Reshaping a minibinder for a LacI family regulator

The target is a LacI family DNA-binding transcriptional regulator from Micrococcales, and the sequence used here may be just one domain of it. The site combines an alanine- and leucine-rich helix face with neighboring loops and helices that carry polar, charged and aromatic side chains.

Target sequence: MSPSSARRVPGLDSVYSDNLSGAQAATRHLLNLGHRRVVFLANPQTDGYLERQKGFVTVMKEAGLTPEIQPSAYSRTQAARDIGPLLDHADRPTAIFAHNDQSALGVLDAIAARGMRAPSDISVVGYDNTSASTPPGIALTTVDIHAQDLGRTAAEKALQRLTEPGAPTIDVASEPTLIVRGTTGPPPHAA

Starting minibinder, 65 residues: MYLYIELDNDEFDGFGSDTPIAAEVELDEDLDDEKIEKLKEIFKQFNMKVEIVSEEEFKKLEKEL

At the start, the binder's first helix and strands lie against the target helix running from Ala147 to Leu162, while a binder loop reaches toward target Tyr74. Each variant is made from the best design so far, the current lead. All structures and shifts in binding described here are computed, not measured.

Binder Phe43, in the first helix, rests on target Ala154, Ala155 and Ala158. Is the F43Y variant predicted to bind more tightly than the starting design?

Result: No, far less tightly. The variant has no reliable placement on the target. Tyrosine adds only a hydroxyl, but a patch of alanines probably offers it neither room nor a hydrogen-bond partner.

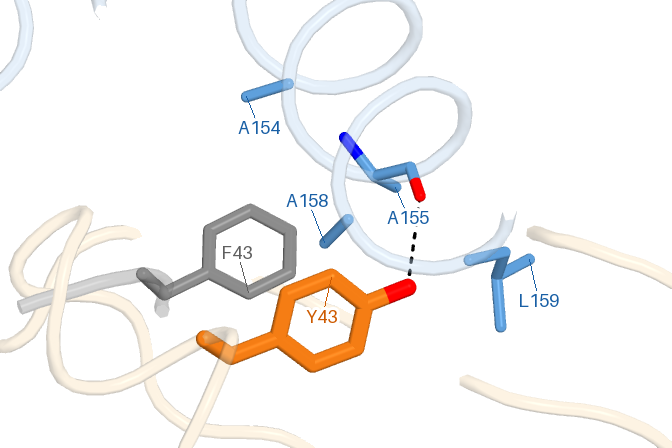
F43Y, with the old side chain in gray, the new one in orange, and target Ala154, Ala155, Ala158 and Leu159 in blue. These views use one predicted model apiece and draw its polar contacts as dashes; the discussion ignores those that don't recur across predictions.

Binder Leu31 sits in a loop and just grazes target Leu159 and Leu162. Where does L31E land relative to the current lead?

Result: Far below it in predicted binding. No convincing bound arrangement emerges. Such light contacts hardly explain the loss, so the leucine may help hold the binder's own fold together.

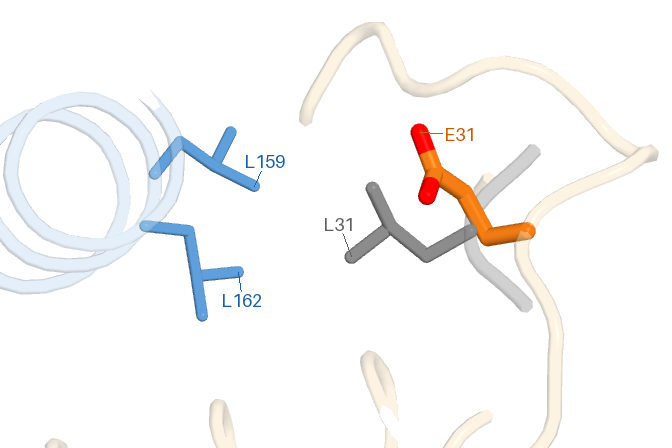
L31E beside target Leu159 and Leu162.

Binder Ile42, in the first helix, presses against target Ala158, Arg161 and Leu162. Is there any predicted binding penalty from I42Y?

Result: Yes, a large one. The binder's position becomes uncertain. A bulky ring with a polar tip may simply not fit where the two helices meet.

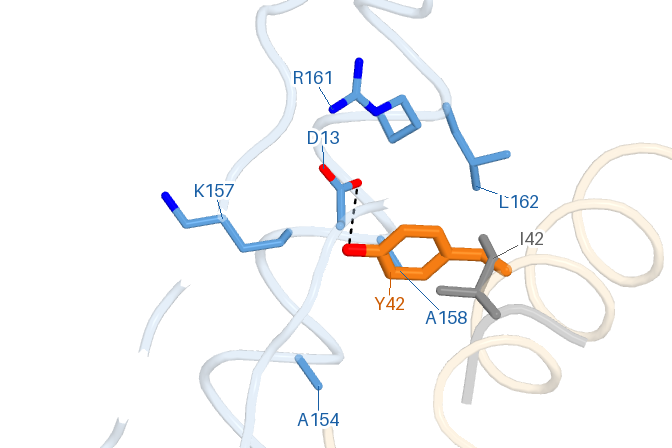
I42Y among target residues including Ala158, Arg161 and Leu162.

Binder Val25, on the second strand, touches target Ala155. Is V25R expected to tighten binding?

Result: No, predicted binding is about the same, and the change is not kept. Arg25 lies against target Leu159, as binder Leu3 now does, and binder Gln45 meets target Leu12. Arginine's long carbon stem may stand in for valine's nonpolar surface.

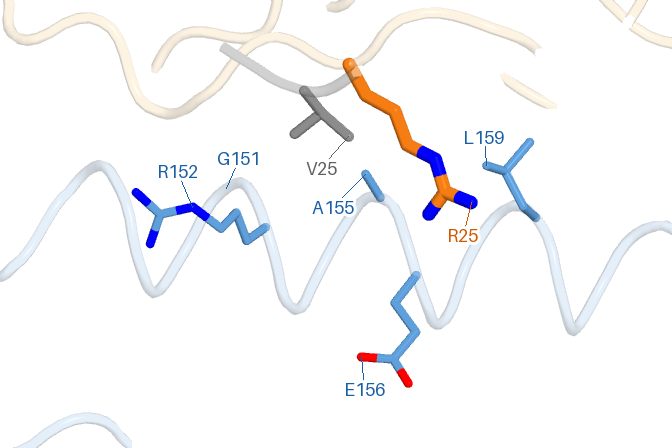
V25R with target Gly151, Arg152, Ala155, Glu156 and Leu159.

Binder Ser17, a loop residue, only brushes target Thr130 and Ser131. Where does S17Y fall against the current lead?

Result: On par in the prediction, so serine stays. Tyr17 finds no lasting target contact, which suggests that the extra bulk goes unused.

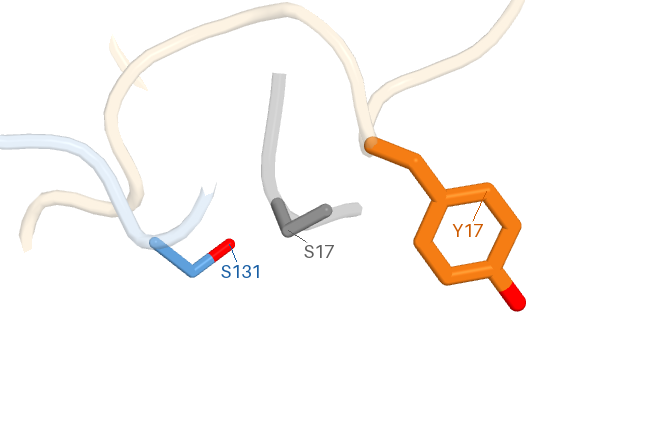
S17Y near target Ser131.

Binder Glu11, in the same loop, hydrogen-bonds to target Gln45 and to the backbone of target Tyr74, and also rests against that tyrosine. Does E11L carry a predicted binding penalty?

Result: None, and no bonus either, so it is set aside. Leu11 touches target Thr46 instead, and binder Leu7 picks up target Leu150. The new packing may offset the lost hydrogen bonds.

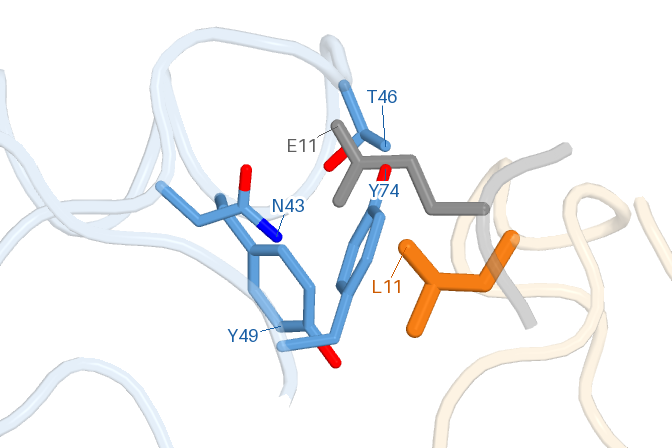
E11L with target Asn43, Thr46, Tyr49 and Tyr74, the old binder overlaid on the new pose.

E11D keeps the charge of binder Glu11 but shortens its reach toward target Gln45 and Tyr74. Is this variant predicted to bind more tightly than the current lead?

Result: No, about as tightly, and glutamate stays. The binder shifts, and Asp11 has no consistent target partner. Together with E11L, this suggests that the original hydrogen bonds add little.

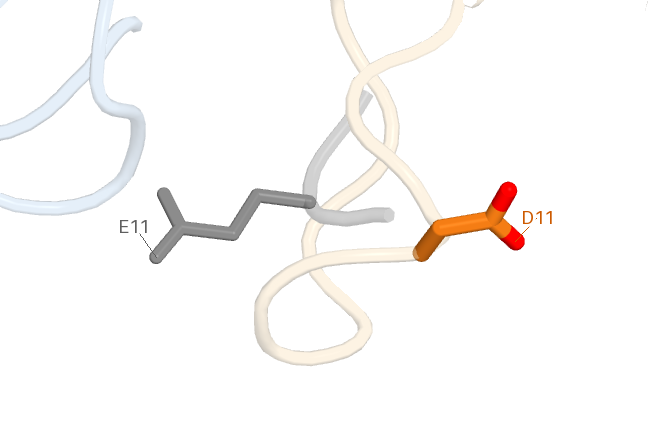
E11D, with the old binder overlaid on the new pose and no target residue close enough to draw.

Binder Asn9, also in this loop, makes glancing contact with target Tyr49 and Tyr74. Where does N9E land relative to the current lead?

Result: Far below it in modelled binding. The variant cannot be placed on the target with confidence. Asparagine's faint contacts do not explain this, though the loop's shape may depend on it, or the added charge may be unwelcome.

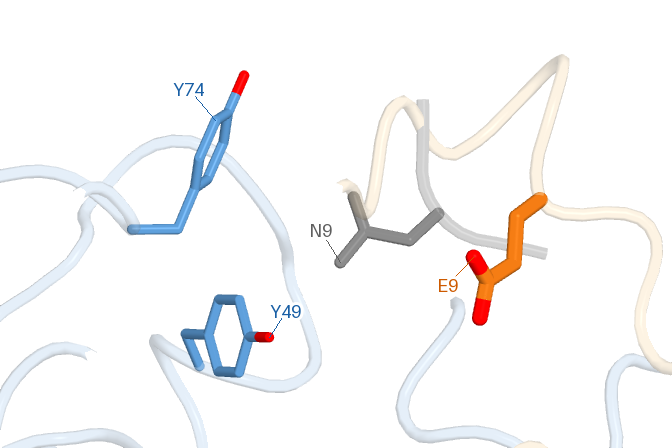
N9E beside target Tyr49 and Tyr74.

L31R puts a positive charge in place of binder Leu31, the loop residue at the fringe of target Leu159 and Leu162. Is there any computed binding penalty?

Result: Yes, a heavy one. Again there is no dependable bound structure. Since both charges fare badly here, the likelier cause is the loss of leucine's hydrophobic side chain.

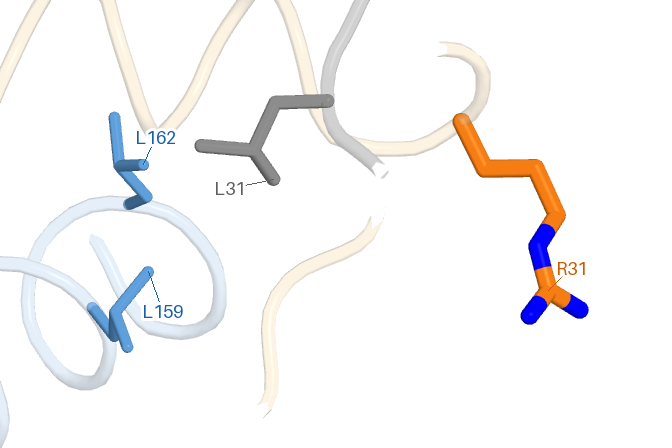
L31R near target Leu159 and Leu162, with the variant overlaid on the earlier design's pose.

Binder Phe46, at the end of the first helix, lies across target Asp13, Ser14, Val15 and Ala154. Is F46M predicted to bind more tightly than the current lead, which is still the starting design?

Result: Yes, more tightly, and it becomes the current lead. Met46 keeps only target Asp13 and Ala154, and binder Met48 loses touch with target Leu150. These lost contacts do not explain the gain, but a flexible side chain may settle here more easily than a rigid ring.

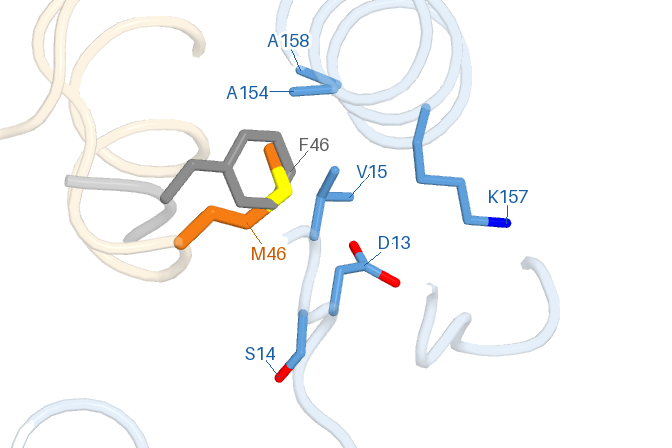
F46M among target residues including Asp13, Ser14, Val15 and Ala154.

In this lead, binder Leu3 on the first strand skims target Ala155 and Leu159. In the binder's loops, Asp18 has no stable target contact and Leu31 grazes target Leu162. Where does L3I/D18R/L31I land?

Result: Below the current lead in predicted binding, so all three changes are dropped. Ile3 only brushes target Ala155, and neither Arg18 nor Ile31 holds a target contact, although binder Met46 gains target Ala158. The isoleucines' different branching might disturb the binder's own packing, but no single change can be blamed.

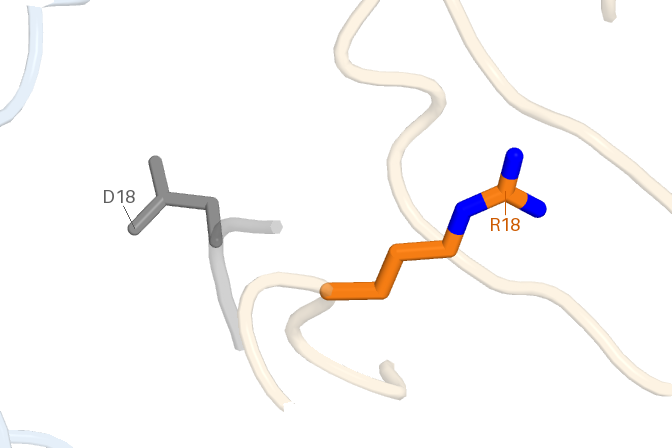
D18R, with the old binder overlaid on the new pose and no target residue near enough to show.

Binder Lys35, in the first helix, leans on target Leu162. Is there any predicted binding penalty from K35R?

Result: None; it's a bonus, and K35R joins F46M in the current lead. Arg35 still touches target Leu162, while the binder shifts on the target. Arginine keeps the charge with a broader tip and may favor a better seating, though the contact itself reveals no cause.

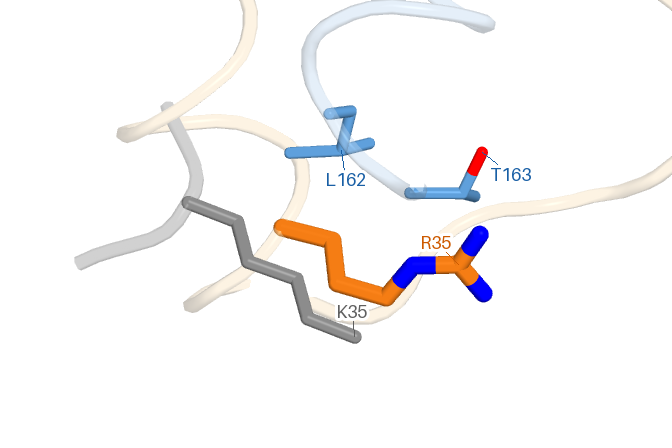
K35R beside target Leu162 and Thr163.

Binder Glu24, on the second strand, hydrogen-bonds through its backbone to target Gln148. In the binder's first helix, Leu39 sits on target Ala158 and Gln45 just reaches target Leu12. Is E24D/L39F/Q45Y expected to bind more tightly than the current lead?

Result: No, about as tightly, and none of it carries forward. Asp24 adds a side-chain hydrogen bond to target Gln148, Phe39 spreads across target Ala158, Leu159 and Leu162, and Tyr45 settles on target Leu12. Binder Leu31 also closes in on target Leu162. The added contacts bring no predicted gain, perhaps because fitting the larger rings has a cost.

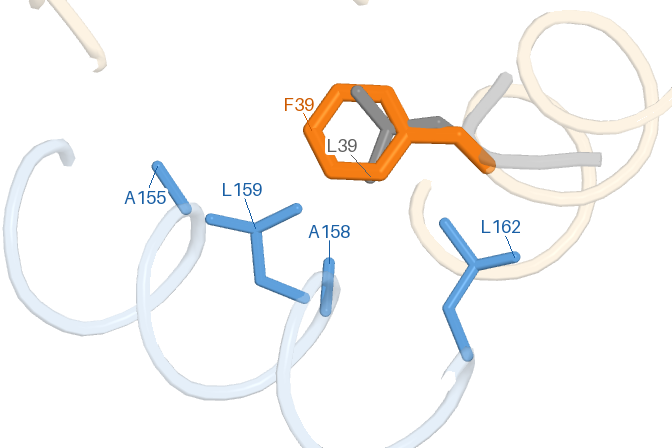
L39F with target Ala155, Ala158, Leu159 and Leu162.

Binder Val25 now fits against both Gly151 and Ala155 of the target. Where does V25Q stand relative to the current lead?

Result: Below it in computed binding, so valine stays. The binder shifts, and Gln25 touches target Ala155 and Leu159 but not Gly151. Binder Leu39, Gln45 and Met46 gain target Leu159, Leu12 and Ala158, respectively. A polar amide probably suits this patch less than compact valine does. The tolerated arginine has a longer nonpolar stem and was tried in an earlier lead.

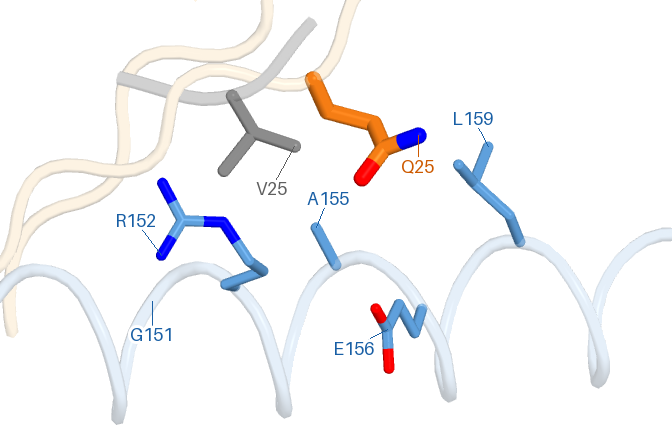
V25Q with target Gly151, Arg152, Ala155, Glu156 and Leu159.

Binder Ile21, in a loop, touches target Asp128. Binder Glu24 has its backbone hydrogen bond to target Gln148, and binder Glu29, in another loop, has no lasting target contact. Does I21E/E24V/E29V carry any predicted binding penalty?

Result: None; predicted binding improves, and this variant becomes the current lead. Glu21 forms a salt bridge with target Arg52 and nestles against target Tyr49, Asp128 and Ile145, despite the like charge of Asp128. Val24 keeps the backbone bond, and Val29 meets target Leu159. Elsewhere, binder Asp10 forms a salt bridge with target Arg7, binder Leu31 rests on target Leu162, and binder Leu65 hydrogen-bonds to target Ser131, backbone to backbone. Charge pairing and added hydrophobic contact may both help, but their shares cannot be separated.

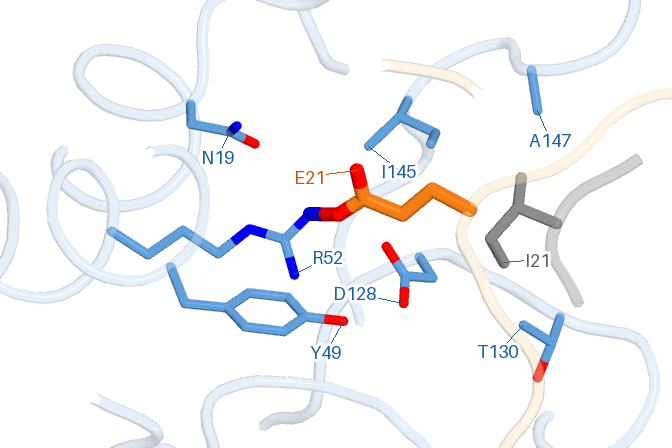
I21E among target residues including Tyr49, Arg52, Asp128 and Ile145.

The best design overall is I21E/E24V/E29V/K35R/F46M. It is predicted to bind far better than the start, and its interface is modelled with confidence.

Final sequence: MYLYIELDNDEFDGFGSDTPEAAVVELDVDLDDERIEKLKEIFKQMNMKVEIVSEEEFKKLEKEL

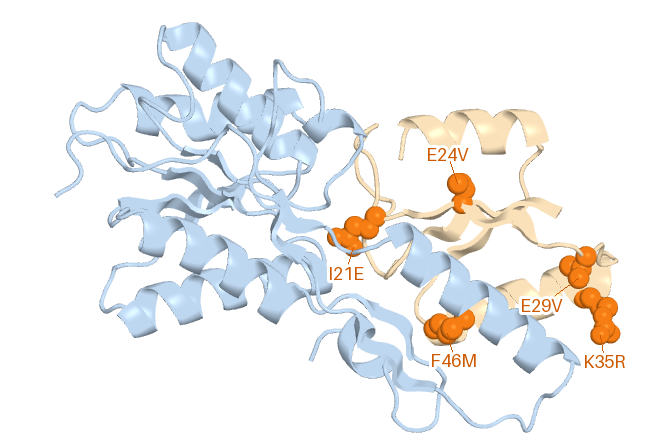
The whole final complex, with the target in pale blue, the binder in pale orange, and side chains that differ from the start as orange spheres.

Against this target, the predictions favor a closely fitted hydrophobic face along the target's Ala147 to Leu162 helix. Binder Phe43 and Ile42 cover its alanine-rich stretch, supported by Leu39, and compact Val25 fits over target Gly151 and Ala155. On the binder's first helix, methionine is favored over phenylalanine at 46 and arginine over lysine at 35, each shown by a single change.

Around that core, the predictions favor three binder residues as a set: Glu21 pairing with target Arg52, Val24 preserving the backbone bond to target Gln148, and Val29 against target Leu159. Binder positions 11 and 17 accept the replacements tried, without benefit. The predictions argue against tyrosine at binder position 42 or 43, either charge at 31, glutamate at 9 and glutamine at 25. A residue that hardly touches the target is not necessarily safe to change, and extra contacts alone do not ensure tighter predicted binding.